Student: Our target is a LytTR family transcriptional regulator from Bacilli: MKITFKRDPSLKKDEVEIRAQADSPEIQSLIRELSKRISKKVKGRYNDEISLIDLFDIYSFRIEDRRLYACTIHKKYAIQAKLYEVEALSTHNFIQISKSEVINIDFIHHLELGKNGIIKIIFTNNDFTHSSRRYLKQIKEQLNL

The starting design is a 74-residue minibinder: FRRNLRRFRRAYRRLRRAYRNGTPGARRFARQVDRYALLFLVDAYEAGAAGEGTPEDMREVNRASMLANRVLQQ

Folding the sequences together gives this model.
Amino acid sequence: MKITFKRDPSLKKDEVEIRAQADSPEIQSLIRELSKRISKKVKGRYNDEISLIDLFDIYSFRIEDRRLYACTIHKKYAIQAKLYEVEALSTHNFIQISKSEVINIDFIHHLELGKNGIIKIIFTNNDFTHSSRRYLKQIKEQLNL
Amino acid sequence: FRRNLRRFRRAYRRLRRAYRNGTPGARRFARQVDRYALLFLVDAYEAGAAGEGTPEDMREVNRASMLANRVLQQ
Repeated sequence: MKITFKRDPSLKKDEVEIRAQADSPEIQSLIRELSKRISKKVKGRYNDEISLIDLFDIYSFRIEDRRLYACTIHKKYAIQAKLYEVEALSTHNFIQISKSEVINIDFIHHLELGKNGIIKIIFTNNDFTHSSRRYLKQIKEQLNL
Repeated sequence: FRRNLRRFRRAYRRLRRAYRNGTPGARRFARQVDRYALLFLVDAYEAGAAGEGTPEDMREVNRASMLANRVLQQ
């Protein structure tokens, strides 16, 4: 595999381009590794320790007891930010499902239809949440982007 | 609501094929399965079909979501 570097002062933001003959398992693994290294980080607190959490390890930004948490498979970190601030950091994979929650759809294990316009969403670690009836239209709009 | 069901089914077929054959693209199809499954459920609710969707469709959505999760979570 050939690696090249080209200086381009016209760029507003640094770019990485992968060119390959085919979409192979090796190329997909490389994309995942690079994406993880360059992914956005979120500062969070757990047991008085501050960590930088990879955005794509977070399955939910959730408000509980008036505190915003970043929920990962392993730990739930307290975040000093408002939900709208973390929504601005989020990418195509994150959708707001209620007033108090933004989720990463890559972590959906399965879905259940509830009554009254509520969809139950079960995550990889069996944690769960519910969509808000008021957010059904917004969910559609976010997913059609 | 039939449009997103068709899109879901197509994505699920592609995911199954890619997963079975070990071919590239499985992660892309897995994300499509998740998107169209959720869109299908929202459409079904808005059309007044919530809780009245066929059990077969819901079982297929659940199987597809679980396979997609396996692919996306490694």

How does it sit?

Tutor: Mainly through helices 2 and 3. On helix 2, Leu38, Leu41 and Val42 cover a hydrophobic patch including the target's Leu111, Ile119, Leu136 and Leu143, while Arg31 and Asp43 form salt bridges with target Asp106 and Lys140. Helix 3 follows target residues 106 to 110, hydrogen-bonding to their backbone. All structures and binding outcomes here are predictions, with no measurements behind them.

Student: Call the best design so far the template. Might it bind more poorly with p.Ala37Met and p.Glu46Arg?

Tutor: Yes, far poorer binding is expected. In the template, Ala37 grazes target Leu111 and Glu46 pairs with target Lys140. Crowding or charge repulsion could be responsible, but the variant cannot be placed reliably.

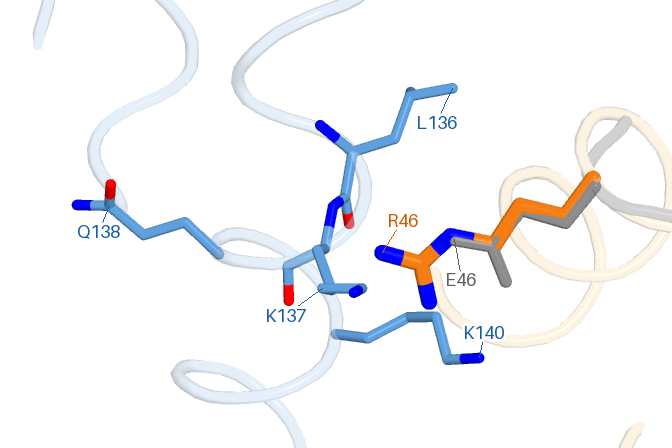
Binder change p.Glu46Arg, overlaid on the earlier pose near target Lys137 and Lys140, with the old side chain gray, the new orange and target residues blue. The close-ups each come from a single predicted structure, whose polar contacts are dashed; some don't hold up in repeat predictions, and the text doesn't count them.

Student: Is the design with p.Tyr45Glu and p.Asn69Met a stronger binder?

Tutor: No, it is predicted to be far weaker, with no dependable pose. Tyr45 hydrogen-bonds to the backbone of target Asn116, and Asn69 to target Thr124 and the Ile108 backbone. Methionine cannot replace those amide bonds, though either change could be to blame.

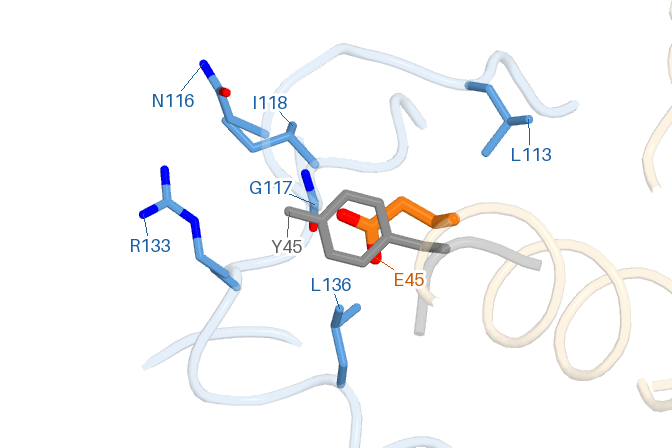
p.Tyr45Glu, overlaid on the earlier pose near target Asn116, Gly117 and Leu136.

Student: Estimate whether p.Leu38Phe with p.Val42Gln improves, impairs or maintains binding.

Tutor: It likely impairs it severely. Leu38 lies against target Leu111 and Leu143, and Val42 against target Leu136 and Lys140. Extra bulk or polarity may suit this patch badly, but the new arrangement is uncertain.

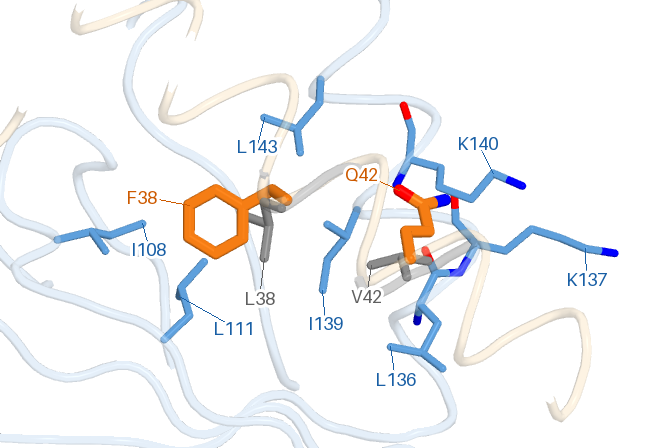
p.Leu38Phe and p.Val42Gln, overlaid on the earlier pose near target Leu111, Leu136 and Leu143.

Student: If the template acquires p.Tyr45Val, which way would binding move?

Tutor: Sharply upward, the predictions say, so this becomes the template. Valine gives up tyrosine's bond to target Asn116 but still touches target Gly117 and Leu136. A compact side chain may settle more easily here, although the contacts alone don't explain so large a gain.

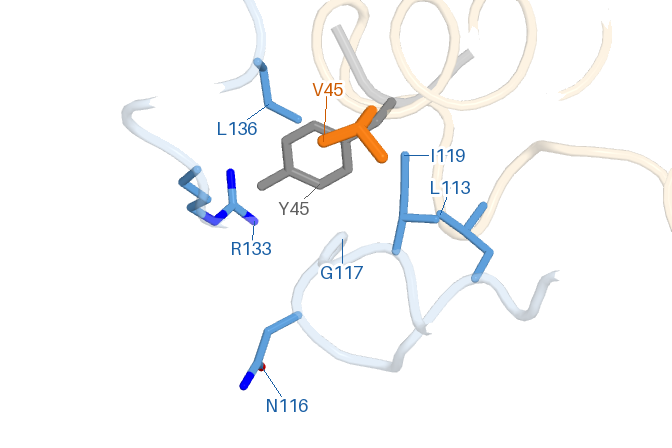
p.Tyr45Val beside target Asn116, Gly117 and Leu136.

Student: Summarise the consequence of p.Arg35Val with p.Val42Trp.

Tutor: Greatly reduced predicted binding, and no trustworthy placement. Valine cannot reproduce Arg35's hydrogen bonds to the backbone of target His92 and Leu143, and tryptophan may overfill Val42's space. The effects can't be separated.

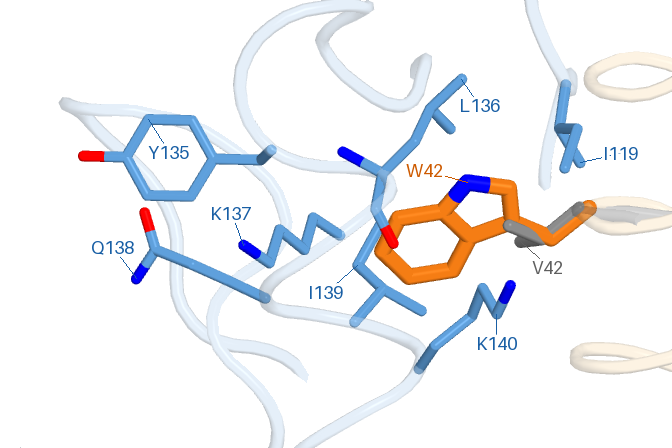
p.Val42Trp, overlaid on the earlier pose near target Ile119, Leu136 and Lys140.

Student: Does p.Glu46Leu weaken or strengthen the association?

Tutor: It is expected to do neither, so the template stays. The salt bridge to target Lys140 gives way to nonpolar contact with target Leu136, perhaps an even trade.

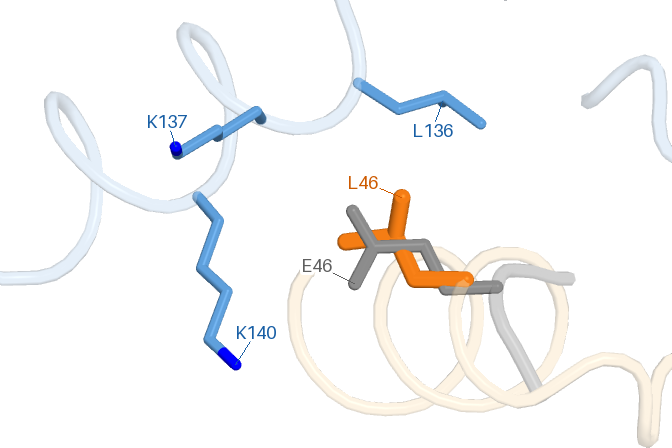
p.Glu46Leu beside target Leu136, Lys137 and Lys140.

Student: Might the design with p.Asn4Tyr and p.Asp34Leu bind more poorly?

Tutor: No, better binding is predicted, and both changes carry forward. On helix 1, Asn4 has no steady partner, whereas Tyr4 hydrogen-bonds to target Asn144. On helix 2, Leu34 removes a negative charge near target Asp106 and meets target Ile108. Either could help.

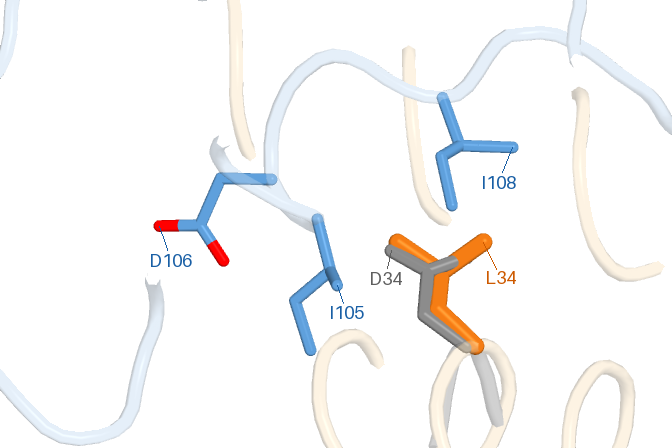
p.Asp34Leu beside target Ile105, Asp106 and Ile108.

Student: Is the p.Met58Ile design a stronger binder?

Tutor: No, it is predicted to bind about as well, and Met58 stays. That helix 3 methionine only brushes target Leu111 and Leu113. Isoleucine rests more fully against the latter, apparently to little benefit.

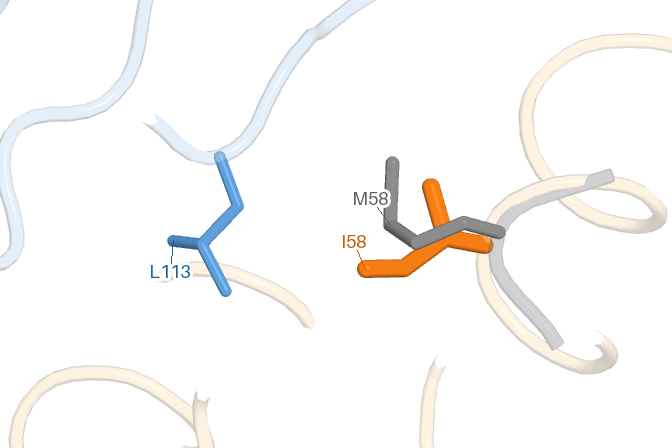
p.Met58Ile beside target Leu113, with the old binder overlaid on the new pose.

Student: What is your estimate for p.Arg35Leu with p.Met66Asn?

Tutor: Badly impaired binding is expected, and the pose is unresolved. Leucine lacks Arg35's hydrogen-bonding group, while asparagine may cover target His109 and His110 less well than Met66. Neither change is isolated.

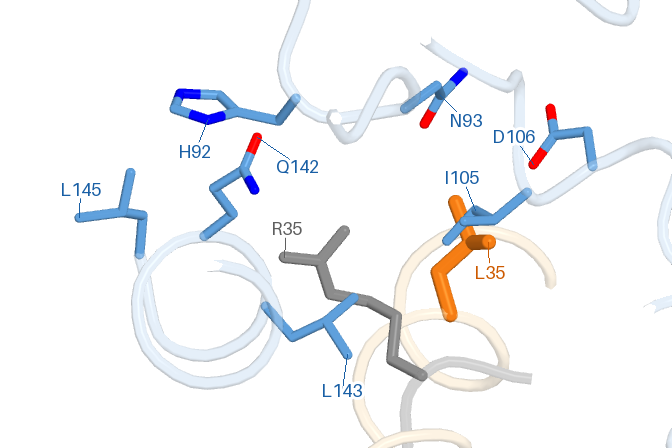
p.Arg35Leu, overlaid on the earlier pose near target His92, Ile105 and Leu143.

Student: Suppose the template acquires p.Met58Lys. Where does binding go?

Tutor: Steeply downward, by prediction. Lysine only skims target Leu113, and the binder's Met66 loses contact with target His110. Since isoleucine is tolerated, the likely cost is putting a charge beside nonpolar surface.

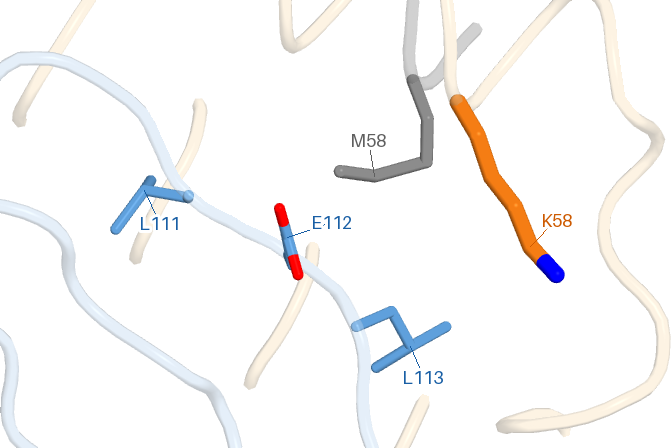
p.Met58Lys beside target Leu111, Glu112 and Leu113.

Student: Sum up the effect of p.Glu46Leu with p.Gly53Ile.

Tutor: Enhanced predicted binding, and both join the template. Leu46 trades the salt bridge for contact with target Leu136, Lys137 and Lys140. In the binder's loop, Ile53 reaches target Leu113, where glycine makes no lasting contact. The earlier neutral result for p.Glu46Leu points toward Ile53, though that template differs.

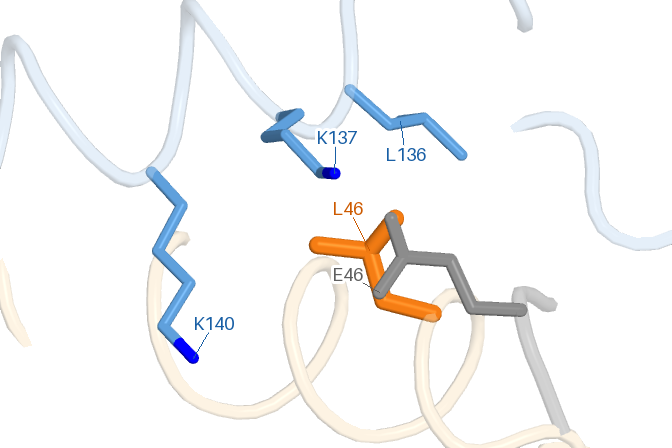
p.Glu46Leu near target Leu136, Lys137 and Lys140.

Student: Do p.Asn62Ser and p.Gln73Ser together weaken or strengthen the association?

Tutor: They are predicted to weaken it. Asn62 and Gln73 hydrogen-bond to the backbone of target Leu111 and Asp106, respectively. Neither serine holds a contact, probably being too short, and Met66's backbone bond to target His109 also disappears.

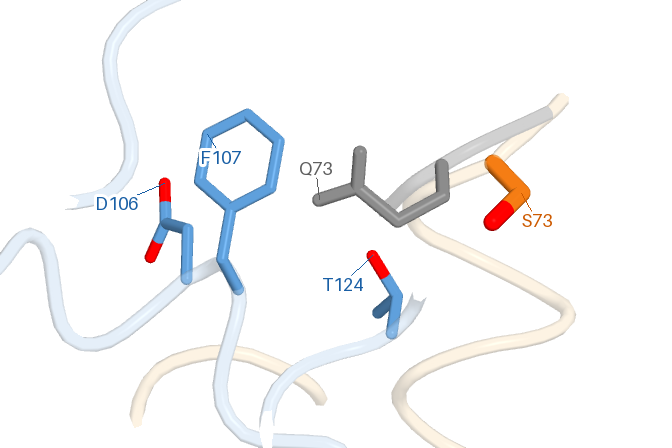
p.Gln73Ser beside target Asp106, Phe107 and Thr124.

Student: Might the p.Leu34Val design bind more poorly?

Tutor: No, similar binding is expected, and Leu34 stays. Valine keeps contact with target Ile108 and swaps target Asp106 for Ile105. The binder's Leu38 gains packing while its helix 3 loses some contacts, which may balance out.

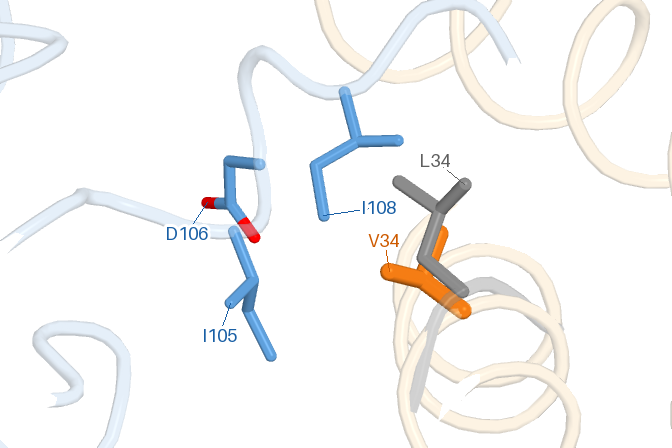
p.Leu34Val beside target Ile105, Asp106 and Ile108.

Student: Does p.Arg35Gln make a stronger binder?

Tutor: No, predicted binding is about equal, so Arg35 remains. Glutamine loses the bonds to target His92 and Gln142 but keeps the one to the backbone of target Leu143. That may be enough.

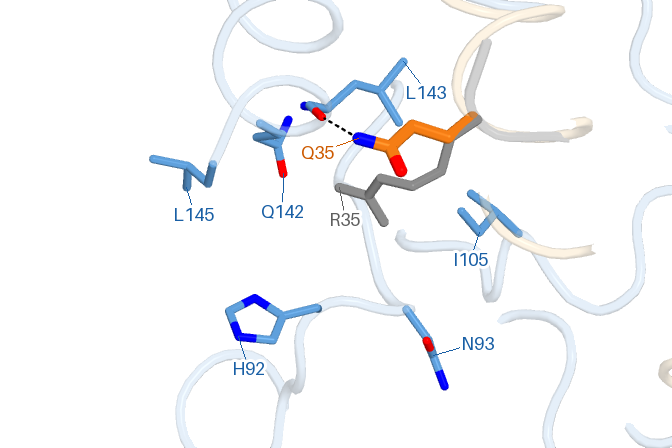
p.Arg35Gln beside target His92, Gln142 and Leu143.

Student: Estimate whether p.Tyr4Phe improves, impairs or maintains binding.

Tutor: It is expected to maintain it, and Tyr4 stays. Phenylalanine loses the hydrogen bond to target Asn144 yet lies against it and target Lys140, suggesting the hydroxyl is dispensable.

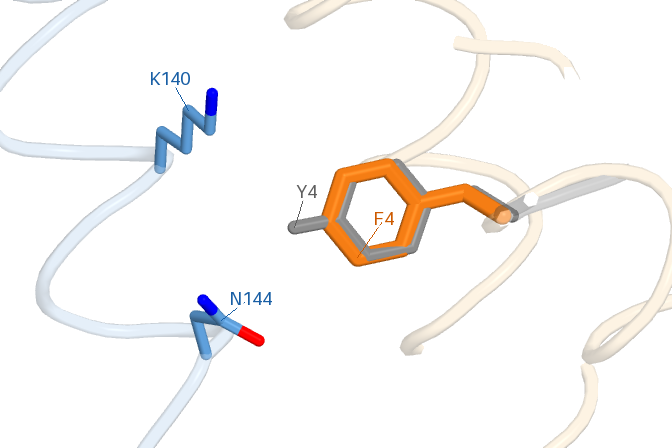
p.Tyr4Phe beside target Lys140 and Asn144.

Student: With p.Leu38Arg and p.Val45Ile, which way would binding move?

Tutor: Far downward, as modelled. Arg38 keeps leucine's contact with target Leu143 and adds bonds to the backbone of target Ile105 and Ile108, while Ile45 extends to target Leu113 and Ile119. However, the binder's Arg31 loses its salt bridge and Tyr4 its hydrogen bond. Burying arginine's charge in the hydrophobic patch is a plausible cause, though not isolated.

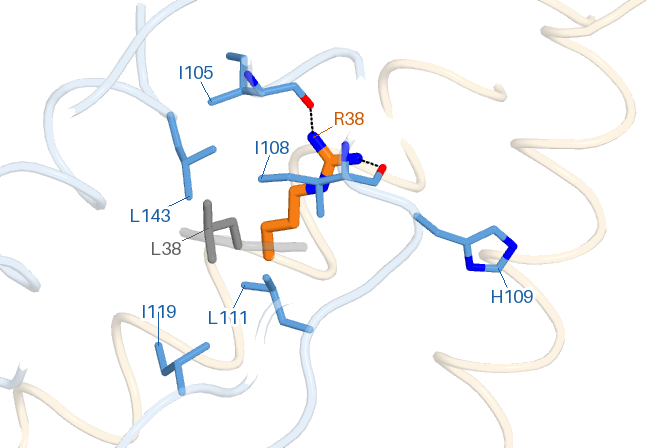
p.Leu38Arg beside target Ile105, Ile108, Leu111 and Leu143.

Student: Summarise the consequence of p.Ala37Val with p.Val45Glu.

Tutor: Essentially unaltered predicted binding, so neither is kept. Val37, like alanine, hardly reaches target Leu111. Glu45 retains target Gly117 but loses target Leu136. This tolerance casts suspicion on p.Asn69Met in the earlier Glu45 design, although the backgrounds differ.

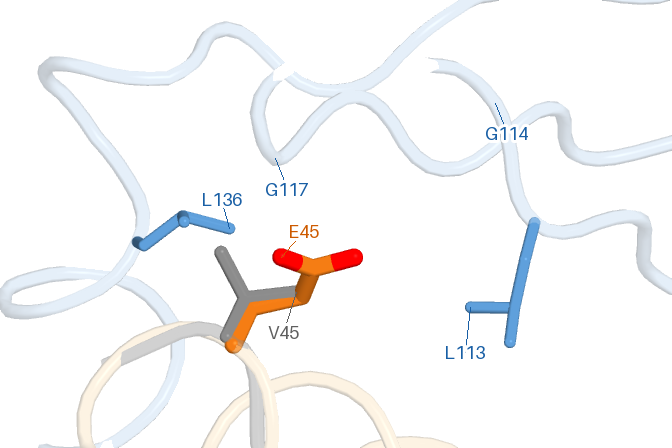
p.Val45Glu beside target Leu113, Gly117 and Leu136.

Student: Does p.Val45Met weaken or strengthen the association?

Tutor: Neither, by prediction, so Val45 stays. Methionine keeps valine's partners and adds target Leu113 and Ile119, while the binder's Val42 loses touch with the latter. The packing may be largely redistributed.

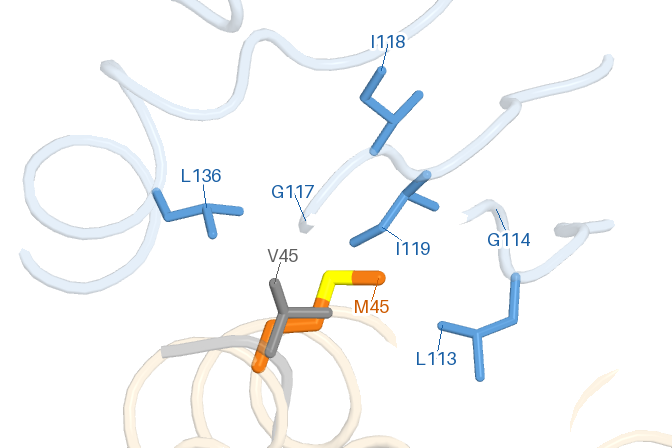
p.Val45Met beside target Leu113, Gly117, Ile119 and Leu136.

Student: Which design ranks best overall?

Tutor: The one carrying p.Asn4Tyr, p.Asp34Leu, p.Tyr45Val, p.Glu46Leu and p.Gly53Ile, predicted to bind far better than the start, with a confidently modelled interface: FRRYLRRFRRAYRRLRRAYRNGTPGARRFARQVLRYALLFLVDAVLAGAAGEITPEDMREVNRASMLANRVLQQ

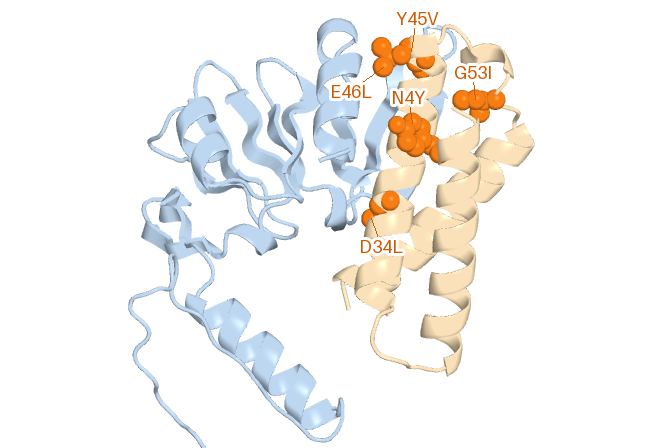
The final complex, with the target pale blue, the binder pale orange and side chains differing from the start as orange spheres.

Student: What does this target want from a binder?

Tutor: The predictions favor an aliphatic face on helix 2, with Leu38, Leu39, Leu41 and Val42 over the target's hydrophobic patch. At binder position 45, valine is much preferred to tyrosine, and methionine serves about as well. They also favor leucine or valine at 34 together with an aromatic ring at 4, and Ile53 together with Leu46.

Around that face, the favored designs keep polar anchors: Arg31 and Asp43 for salt bridges, arginine or glutamine at 35, and Asn62, Asn69 and Gln73 to reach the target's backbone, with Met66 against its histidines.

They argue against lysine at 58 and against shortening both 62 and 73. With less certainty, because those changes come in pairs, they also disfavor bulky aromatic or polar residues at 38 and 42, and nonpolar ones at 35 and 69.